# Designing a nanobody against an anti-sigma factor antagonist

The target is a bacterial anti-sigma factor antagonist.

Target sequence: MANISEDFRKLINGLVDQGRTRLVIDMGKTEFMDSSGLGALVSRIAATRANHGDVRLAAPSPQILNLLQITHLDKVFKCFDHVDSAVKSFES

Starting nanobody, numbered sequentially along the chain: QVKLEESGGGLVQAGGSLRLSCAASGSTSSIFAMGWFRQAPGKEREFVADILFLGGIPYYADSVKGRFTIYRDNYKNTVYLQMNSLKPEDTAVYYCNALNVRTAEFYWGQGTQVTVSS

Computed backbone of the complex, before any changes:
């Protein structure tokens, strides 16, 4: 099982710095997330929305969904059951 | 609604220091995090640092880690960015932001210019 780590935070910030603003994060192998991971998600969605994009979450575990609910971030992040549906959500 | 007011920008020589301030007002009870971004001419806004209000936990971009410190006044909705060992590459407009989880919106300040001369 994988935790959100410092390397994950660097990847997210690197993608924003390269101008990519429509991002899907596959959380299918992420069982839990600490405050460092929450900070990385918050900084990433802030950056992408400032550049007219969004970050969407795919396959969050029940534990991750509960964390988003108790922190009230469930209203900030759009979540999808599968990577495919999250990717298709950018097509309209 | 959240209103953010930045201050503390200016002109400084390389190696110098500045402290930026960002005061939040309005509907501040549901602020989850506040942070700083910067934008140099011709570039996109880049993340600098943020701090989660729960636990006061900071996070930094690699380019500023060890030189910049973000901190919050525990009794105010004000965050500070202490910037030490400034480099010409730090020259940018610095924007404060805040995430309000009740409105699910990011609020942005108007920015403050930081210019680091060689």
């Amino acid at each position: 099982m994988a935790n959100i780590s410092e390397d994950f935070r660097k990847l997210i910030n690197g993608l924003v710095d390269q101008g990519r603003t429509r991002l899907v994060i596959d959380m299918g192998k992420t069982e839990f997330m600490d405050s460092s991971g929450l900070g990385a998600l918050v900084s990433r969605i802030a950056a992408t929305r400032a550049n007219h994009g969004d970050v969407r979450l795919a396959a969050p575990s029940p534990q991750i969904l509960n964390l988003l609910q108790i922190t009230h971030l469930d209203k900030v992040f759009k979540c999808f059951d599968h990577v495919d549906s999250a990717v298709k959500s950018f097509e309209s | 609604q959240v209103k953010l007011e930045e201050s503390g920008g200016g002109l400084v020589q390389a190696g110098g220091s500045l402290r930026l301030s960002c005061a939040a007002s309005g509907s501040t009870s549901s602020i989850f995090a506040m942070g700083w971004f910067r934008q140099a001419p011709g570039k996109e806004r880049e993340f600098v640092a943020d701090i989660l209000f729960l636990g006061g936990i900071p996070y930094y971009a690699d380019s500023v880690k060890g030189r910049f410190t973000i901190y919050r006044d525990n009794y105010k909705n004000t965050v500070y960015l202490q910037m030490n060992s400034l480099k010409p590459e730090d020259t940018a407009v610095y924007y404060c932001n805040a995430l309000n989880v009740r409105t699910a919106e990011f609020y942005w300040g108007q920015g403050t210019q930081v210019t680091v001369s060689s």

All structures and binding effects described here come from calculation, not from experiment.

1. Together, F32W and L99V are predicted to weaken binding sharply. In the starting binder, F32 in CDR1 rests against target L38, V42, T71 and L73, while L99 in CDR3 meets target V42 and V76. The variant cannot be placed reliably on the target. Enlarging one side chain and shortening the other may spoil the fit to this largely hydrophobic patch, but their effects cannot be separated. Neither is kept.

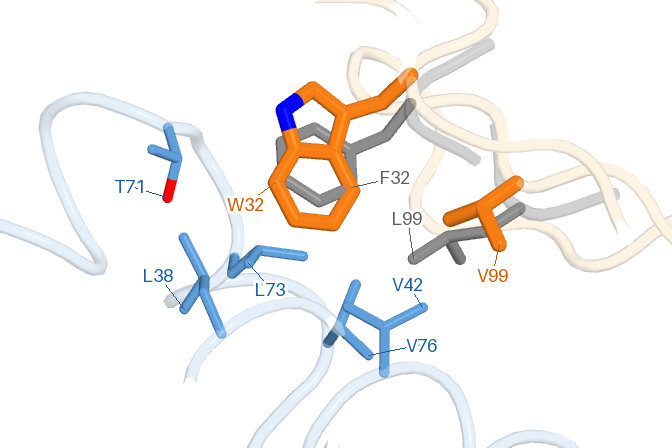
F32W and L99V near target L38, V42, T71, L73 and V76, with old side chains gray, new ones orange and target residues blue. Throughout, dashed lines are the polar contacts of just the one model drawn; only those that persist from model to model count as bonds in the text.

2. N100D, in CDR3, is predicted to strengthen binding. Neither asparagine nor aspartate makes a lasting contact with the target here, so the contacts do not explain the gain. The variant becomes the best design so far.

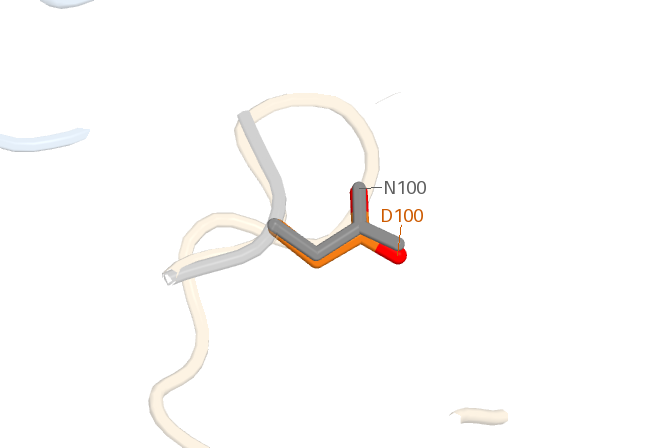
N100D, with no target residue close enough to be drawn.

3. The calculation strongly disfavors Y59S with F106L. Binder Y59, in CDR2, hydrogen-bonds to target S5 and lies over S36, G39 and A40; serine only grazes G39. In CDR3, F106 covers target V42, I45 and A46, whereas leucine meets A46 and R49. Binder L52 also loses target L38. Giving up either aromatic ring could account for the loss, and both changes are dropped.

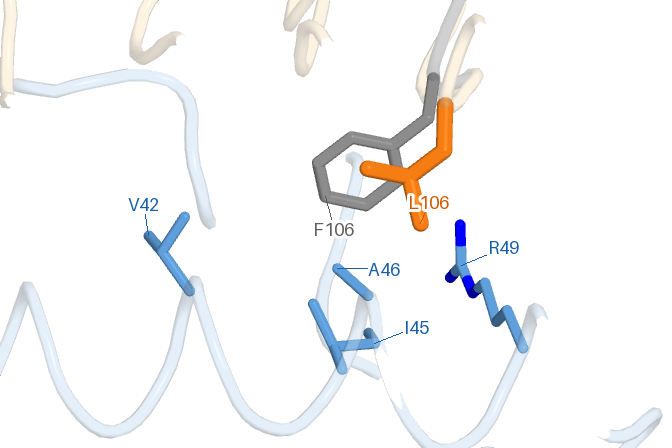
F106L beside target V42, I45, A46 and R49.

4. Y59R combined with L99P is predicted to weaken binding greatly. No dependable model of the complex emerges, so there are no new contacts to read. Arginine replaces a flat ring with a flexible, charged chain, and proline constrains the CDR3 backbone while removing leucine's reach toward target V42 and V76. Either could be responsible, and the pair is discarded.

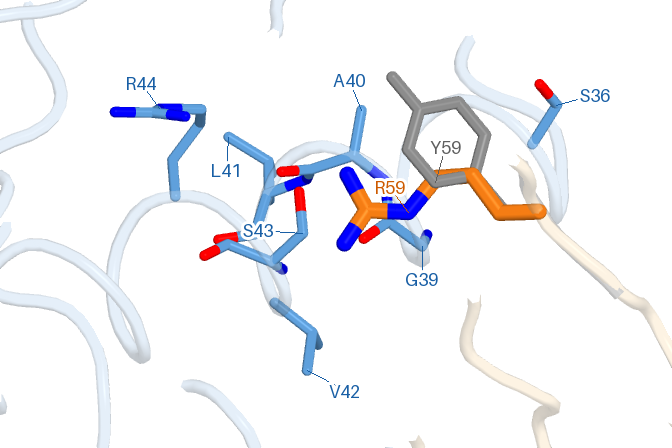
Y59R laid onto the earlier design's pose, near target S36, G39, A40 and S43.

5. On its own, Y59W is disfavored by the calculation. Tryptophan keeps the contact with target A40 but loses S36, G39 and the hydrogen bond to S5. An aromatic ring alone seems insufficient: tyrosine's shape and hydroxyl probably both matter. Y59 stays.

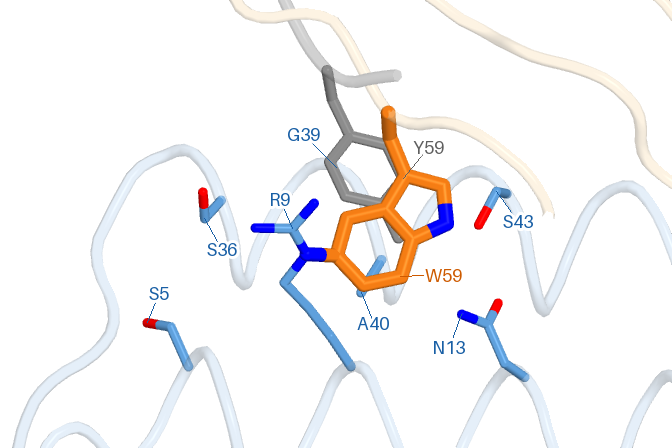
Y59W among target S5, S36, G39 and A40.

6. Predicted binding weakens with Y59N. Asparagine can form hydrogen bonds, but here it makes none to target S5 and only skims G39 and A40. Small residues like these leave a helix face open to a flat ring, which a short amide presumably cannot replace. The tyrosine is retained.

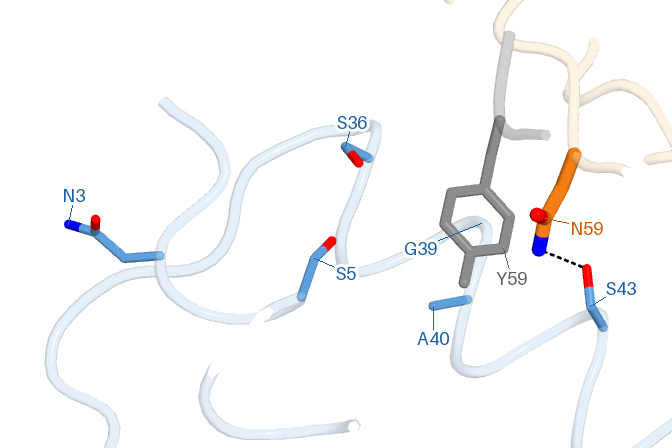
Y59N near target S5, S36, G39 and A40.

7. N97Y, at the base of CDR3, is strongly disfavored by the calculation. Tyrosine turns a marginal contact with target A46 into a firmer one, but in CDR2, binder I57 loses target S35 and binder Y59 loses target A40. The added bulk may shift the binder, gaining locally at the expense of another loop. The change is set aside.

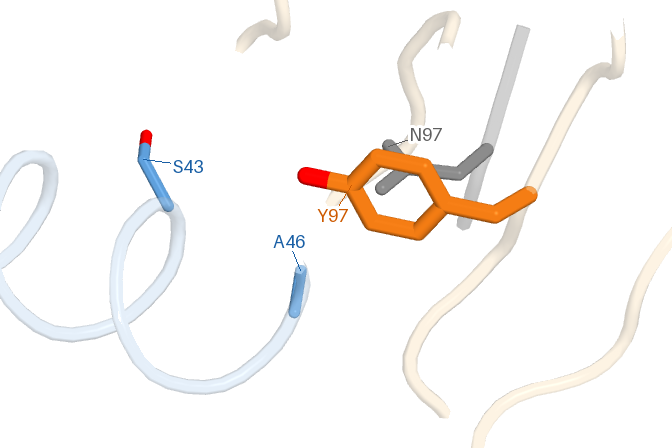
N97Y next to target S43 and A46.

8. A large drop in binding is predicted for F32S with D50S. Where the binder's phenylalanine covers target V42, T71 and L73, serine just brushes L73. In CDR2, binder position 50 trades contact with target G39 for a hydrogen bond to S43. That bond probably cannot repay the lost hydrophobic burial, although neither change is tested alone. Both are left behind.

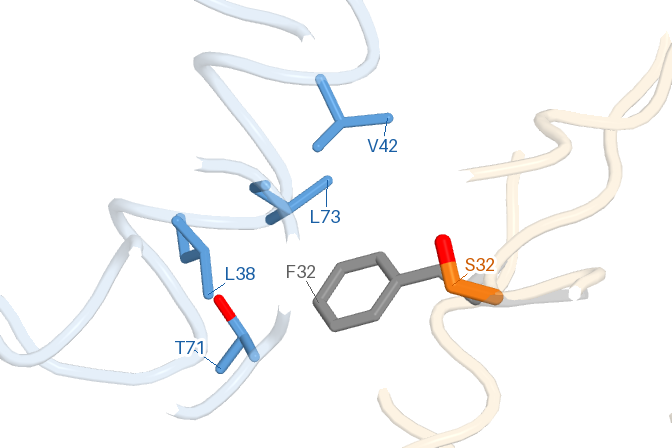
F32S facing target L38, V42, T71 and L73.

9. L52F and I57P, both in CDR2, are together predicted to weaken binding markedly. Binder position 52 moves from target S35 and L38 to G39 and V42, and position 57 loses S35. Binder R45 and D50 gain hydrogen bonds to target N51 and S43, respectively. However, binder F32 loses target T71, Y59 loses target A40, and A104 loses its backbone hydrogen bond to target R49. Such scattered effects suggest that the whole binder shifts, and the pair is not kept.

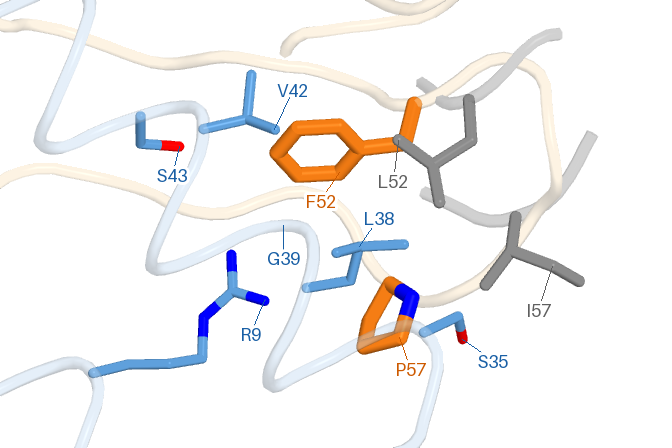
L52F and I57P near target S35, L38, G39 and V42.

10. The calculation disfavors V101I in CDR3. Valine touches target H72, and the slightly longer isoleucine reaches L73 as well. The contacts do not explain the loss, a reminder that touching more of the target need not mean fitting it better. V101 remains.

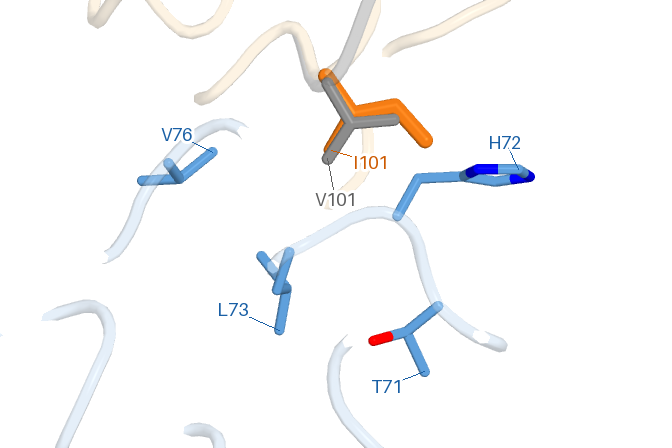
V101I beside target H72 and L73.

11. L99F is predicted to weaken binding severely. Leucine sits against target V42 and V76, but with phenylalanine the complex has no trustworthy placement. Since both side chains are hydrophobic, shape is the likely issue, a reading compatible with the earlier valine and proline variants. Leucine stays.

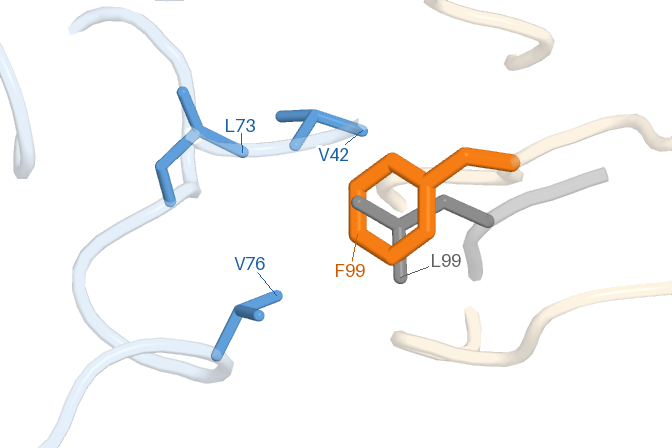
L99F near target V42, L73 and V76.

12. V101T with R102S leaves predicted binding essentially unchanged. Threonine, similar in shape to valine, preserves the contact with target H72, and neither arginine nor serine at binder position 102 engages the target consistently. A salt bridge appears between binder framework E44 and target R20 without a net benefit. The best design so far still carries only N100D.

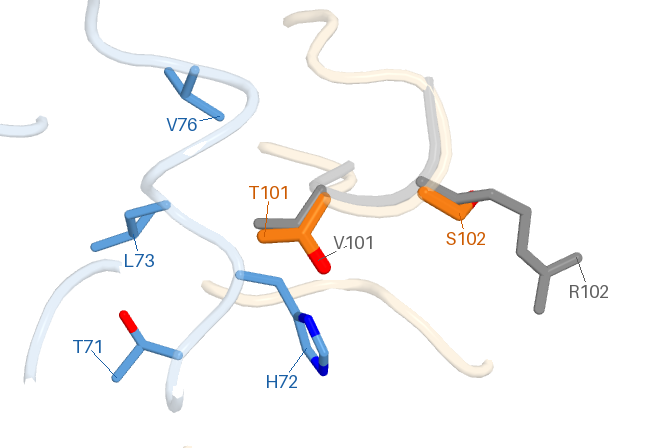
V101T and R102S near target T71, H72, L73 and V76.

13. R102E is favored by the calculation. Where arginine has no stable partner, glutamate forms a salt bridge with target K75, placing a negative charge opposite a positive one. The bridge from binder E44 to target R20 also appears, but it brought no net gain in the previous step, so the K75 pairing is the likelier explanation. R102E joins N100D in the best design so far.

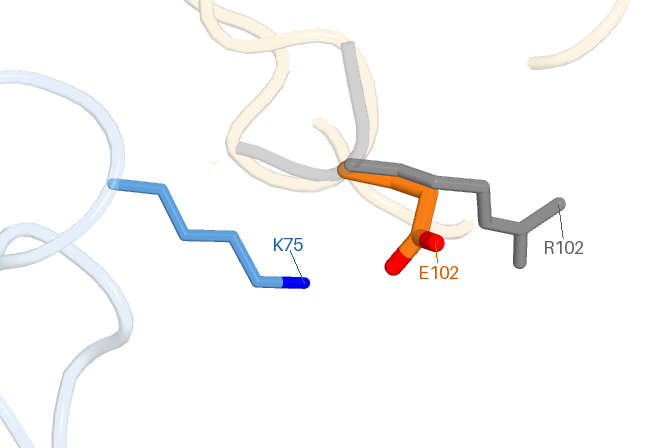
R102E and target K75.

14. L52I with I57P is predicted to strengthen binding. Isoleucine at binder position 52 keeps target S35 and L38 and adds G39. At position 57, simple contact with S35 gives way to a backbone hydrogen bond, and binder Y59 gains a hydrogen bond to the backbone of target S5. Proline may steady CDR2, but it also appears in step 9, so its value seems to depend on the residue at 52. Neither change earns the credit alone, and both enter the best design so far.

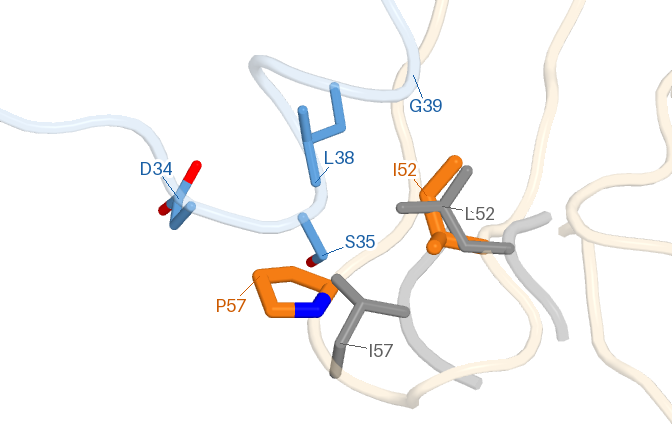
L52I and I57P beside target D34, S35, L38 and G39.

15. With G56R, in CDR2, predicted binding falls steeply. Arginine makes fuller contact with target S35, and binder E44, D50 and Y59 pick up target N51, S43 and R9, respectively. Meanwhile, binder F37 loses target S43, D50 loses target G39 and I52 loses target S35. The loop may need glycine's small size or backbone freedom to sit properly, and G56 is retained.

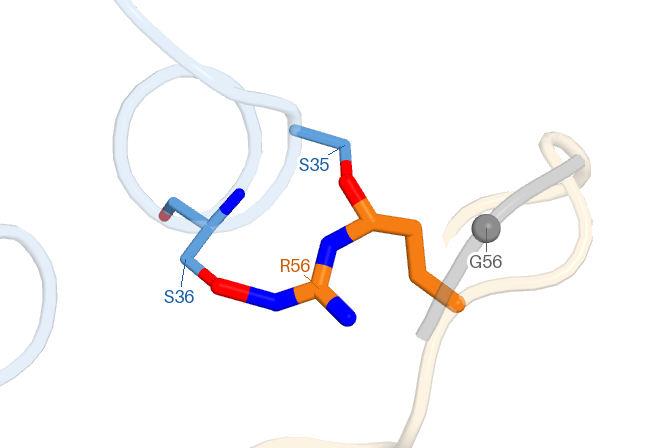
G56R next to target S35 and S36.

16. I52V with Y59E is heavily disfavored by the calculation. The shorter valine loses target L38 and hardly reaches S35 and G39. Glutamate gives up tyrosine's hydrogen bonds to target S5 and only glances off R9, G39 and A40. Binder P57 and A104 also lose their backbone hydrogen bonds, and binder D62 loses target S5. New contacts from binder F32 to target L38 and from binder G55 to target S35 apparently cannot offset the smaller CDR2 side chains. Neither change is kept.

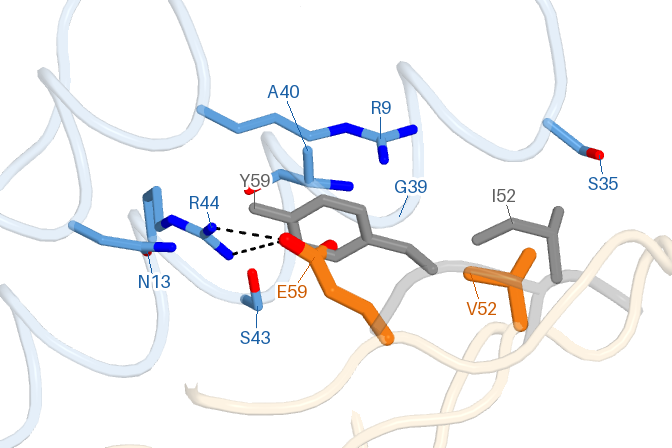
I52V and Y59E near target R9, S35, G39 and A40.

The best design overall comes from step 14 and carries L52I, I57P, N100D and R102E. It is predicted to bind far more strongly than the starting nanobody, and its interface is modelled with confidence.

Final sequence: QVKLEESGGGLVQAGGSLRLSCAASGSTSSIFAMGWFRQAPGKEREFVADIIFLGGPPYYADSVKGRFTIYRDNYKNTVYLQMNSLKPEDTAVYYCNALDVETAEFYWGQGTQVTVSS

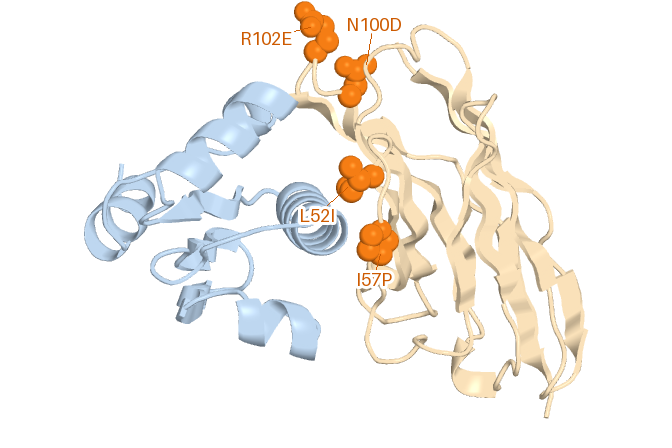
The final complex, with the target pale blue, the binder pale orange and side chains that differ from the start shown as orange spheres.

For this target, the predictions favor closely fitted hydrophobic side chains along the helix from S35 to A47 and the neighboring patch from T71 to V76. Binder F32 covers target V42, T71 and L73, binder L99 meets V42 and V76, and binder F106 lies over V42, I45 and A46. Of these, only position 99 is varied alone. Framework F37, F47 and W108 extend the binder's aromatic cover along the helix.

In CDR2, the calculation favors I52 paired with P57 against target S35, L38 and G39, along with glycine at 56. Binder position 59 does best as tyrosine, whose ring lies across target G39 and A40 within hydrogen-bonding reach of S5.

Around the edges, complementary charges are favored, most clearly binder E102 opposite target K75. The model also pairs binder E44 with target R20 and binder K65 with target D7. Aspartate is preferred at binder position 100, though no contact explains why.

The predictions argue against extra bulk at binder positions 56, 97, 99 and 101, against pairing F52 with P57, and against trading the aromatic contacts for small polar side chains. A new contact is often no advantage when it comes at the cost of established ones elsewhere.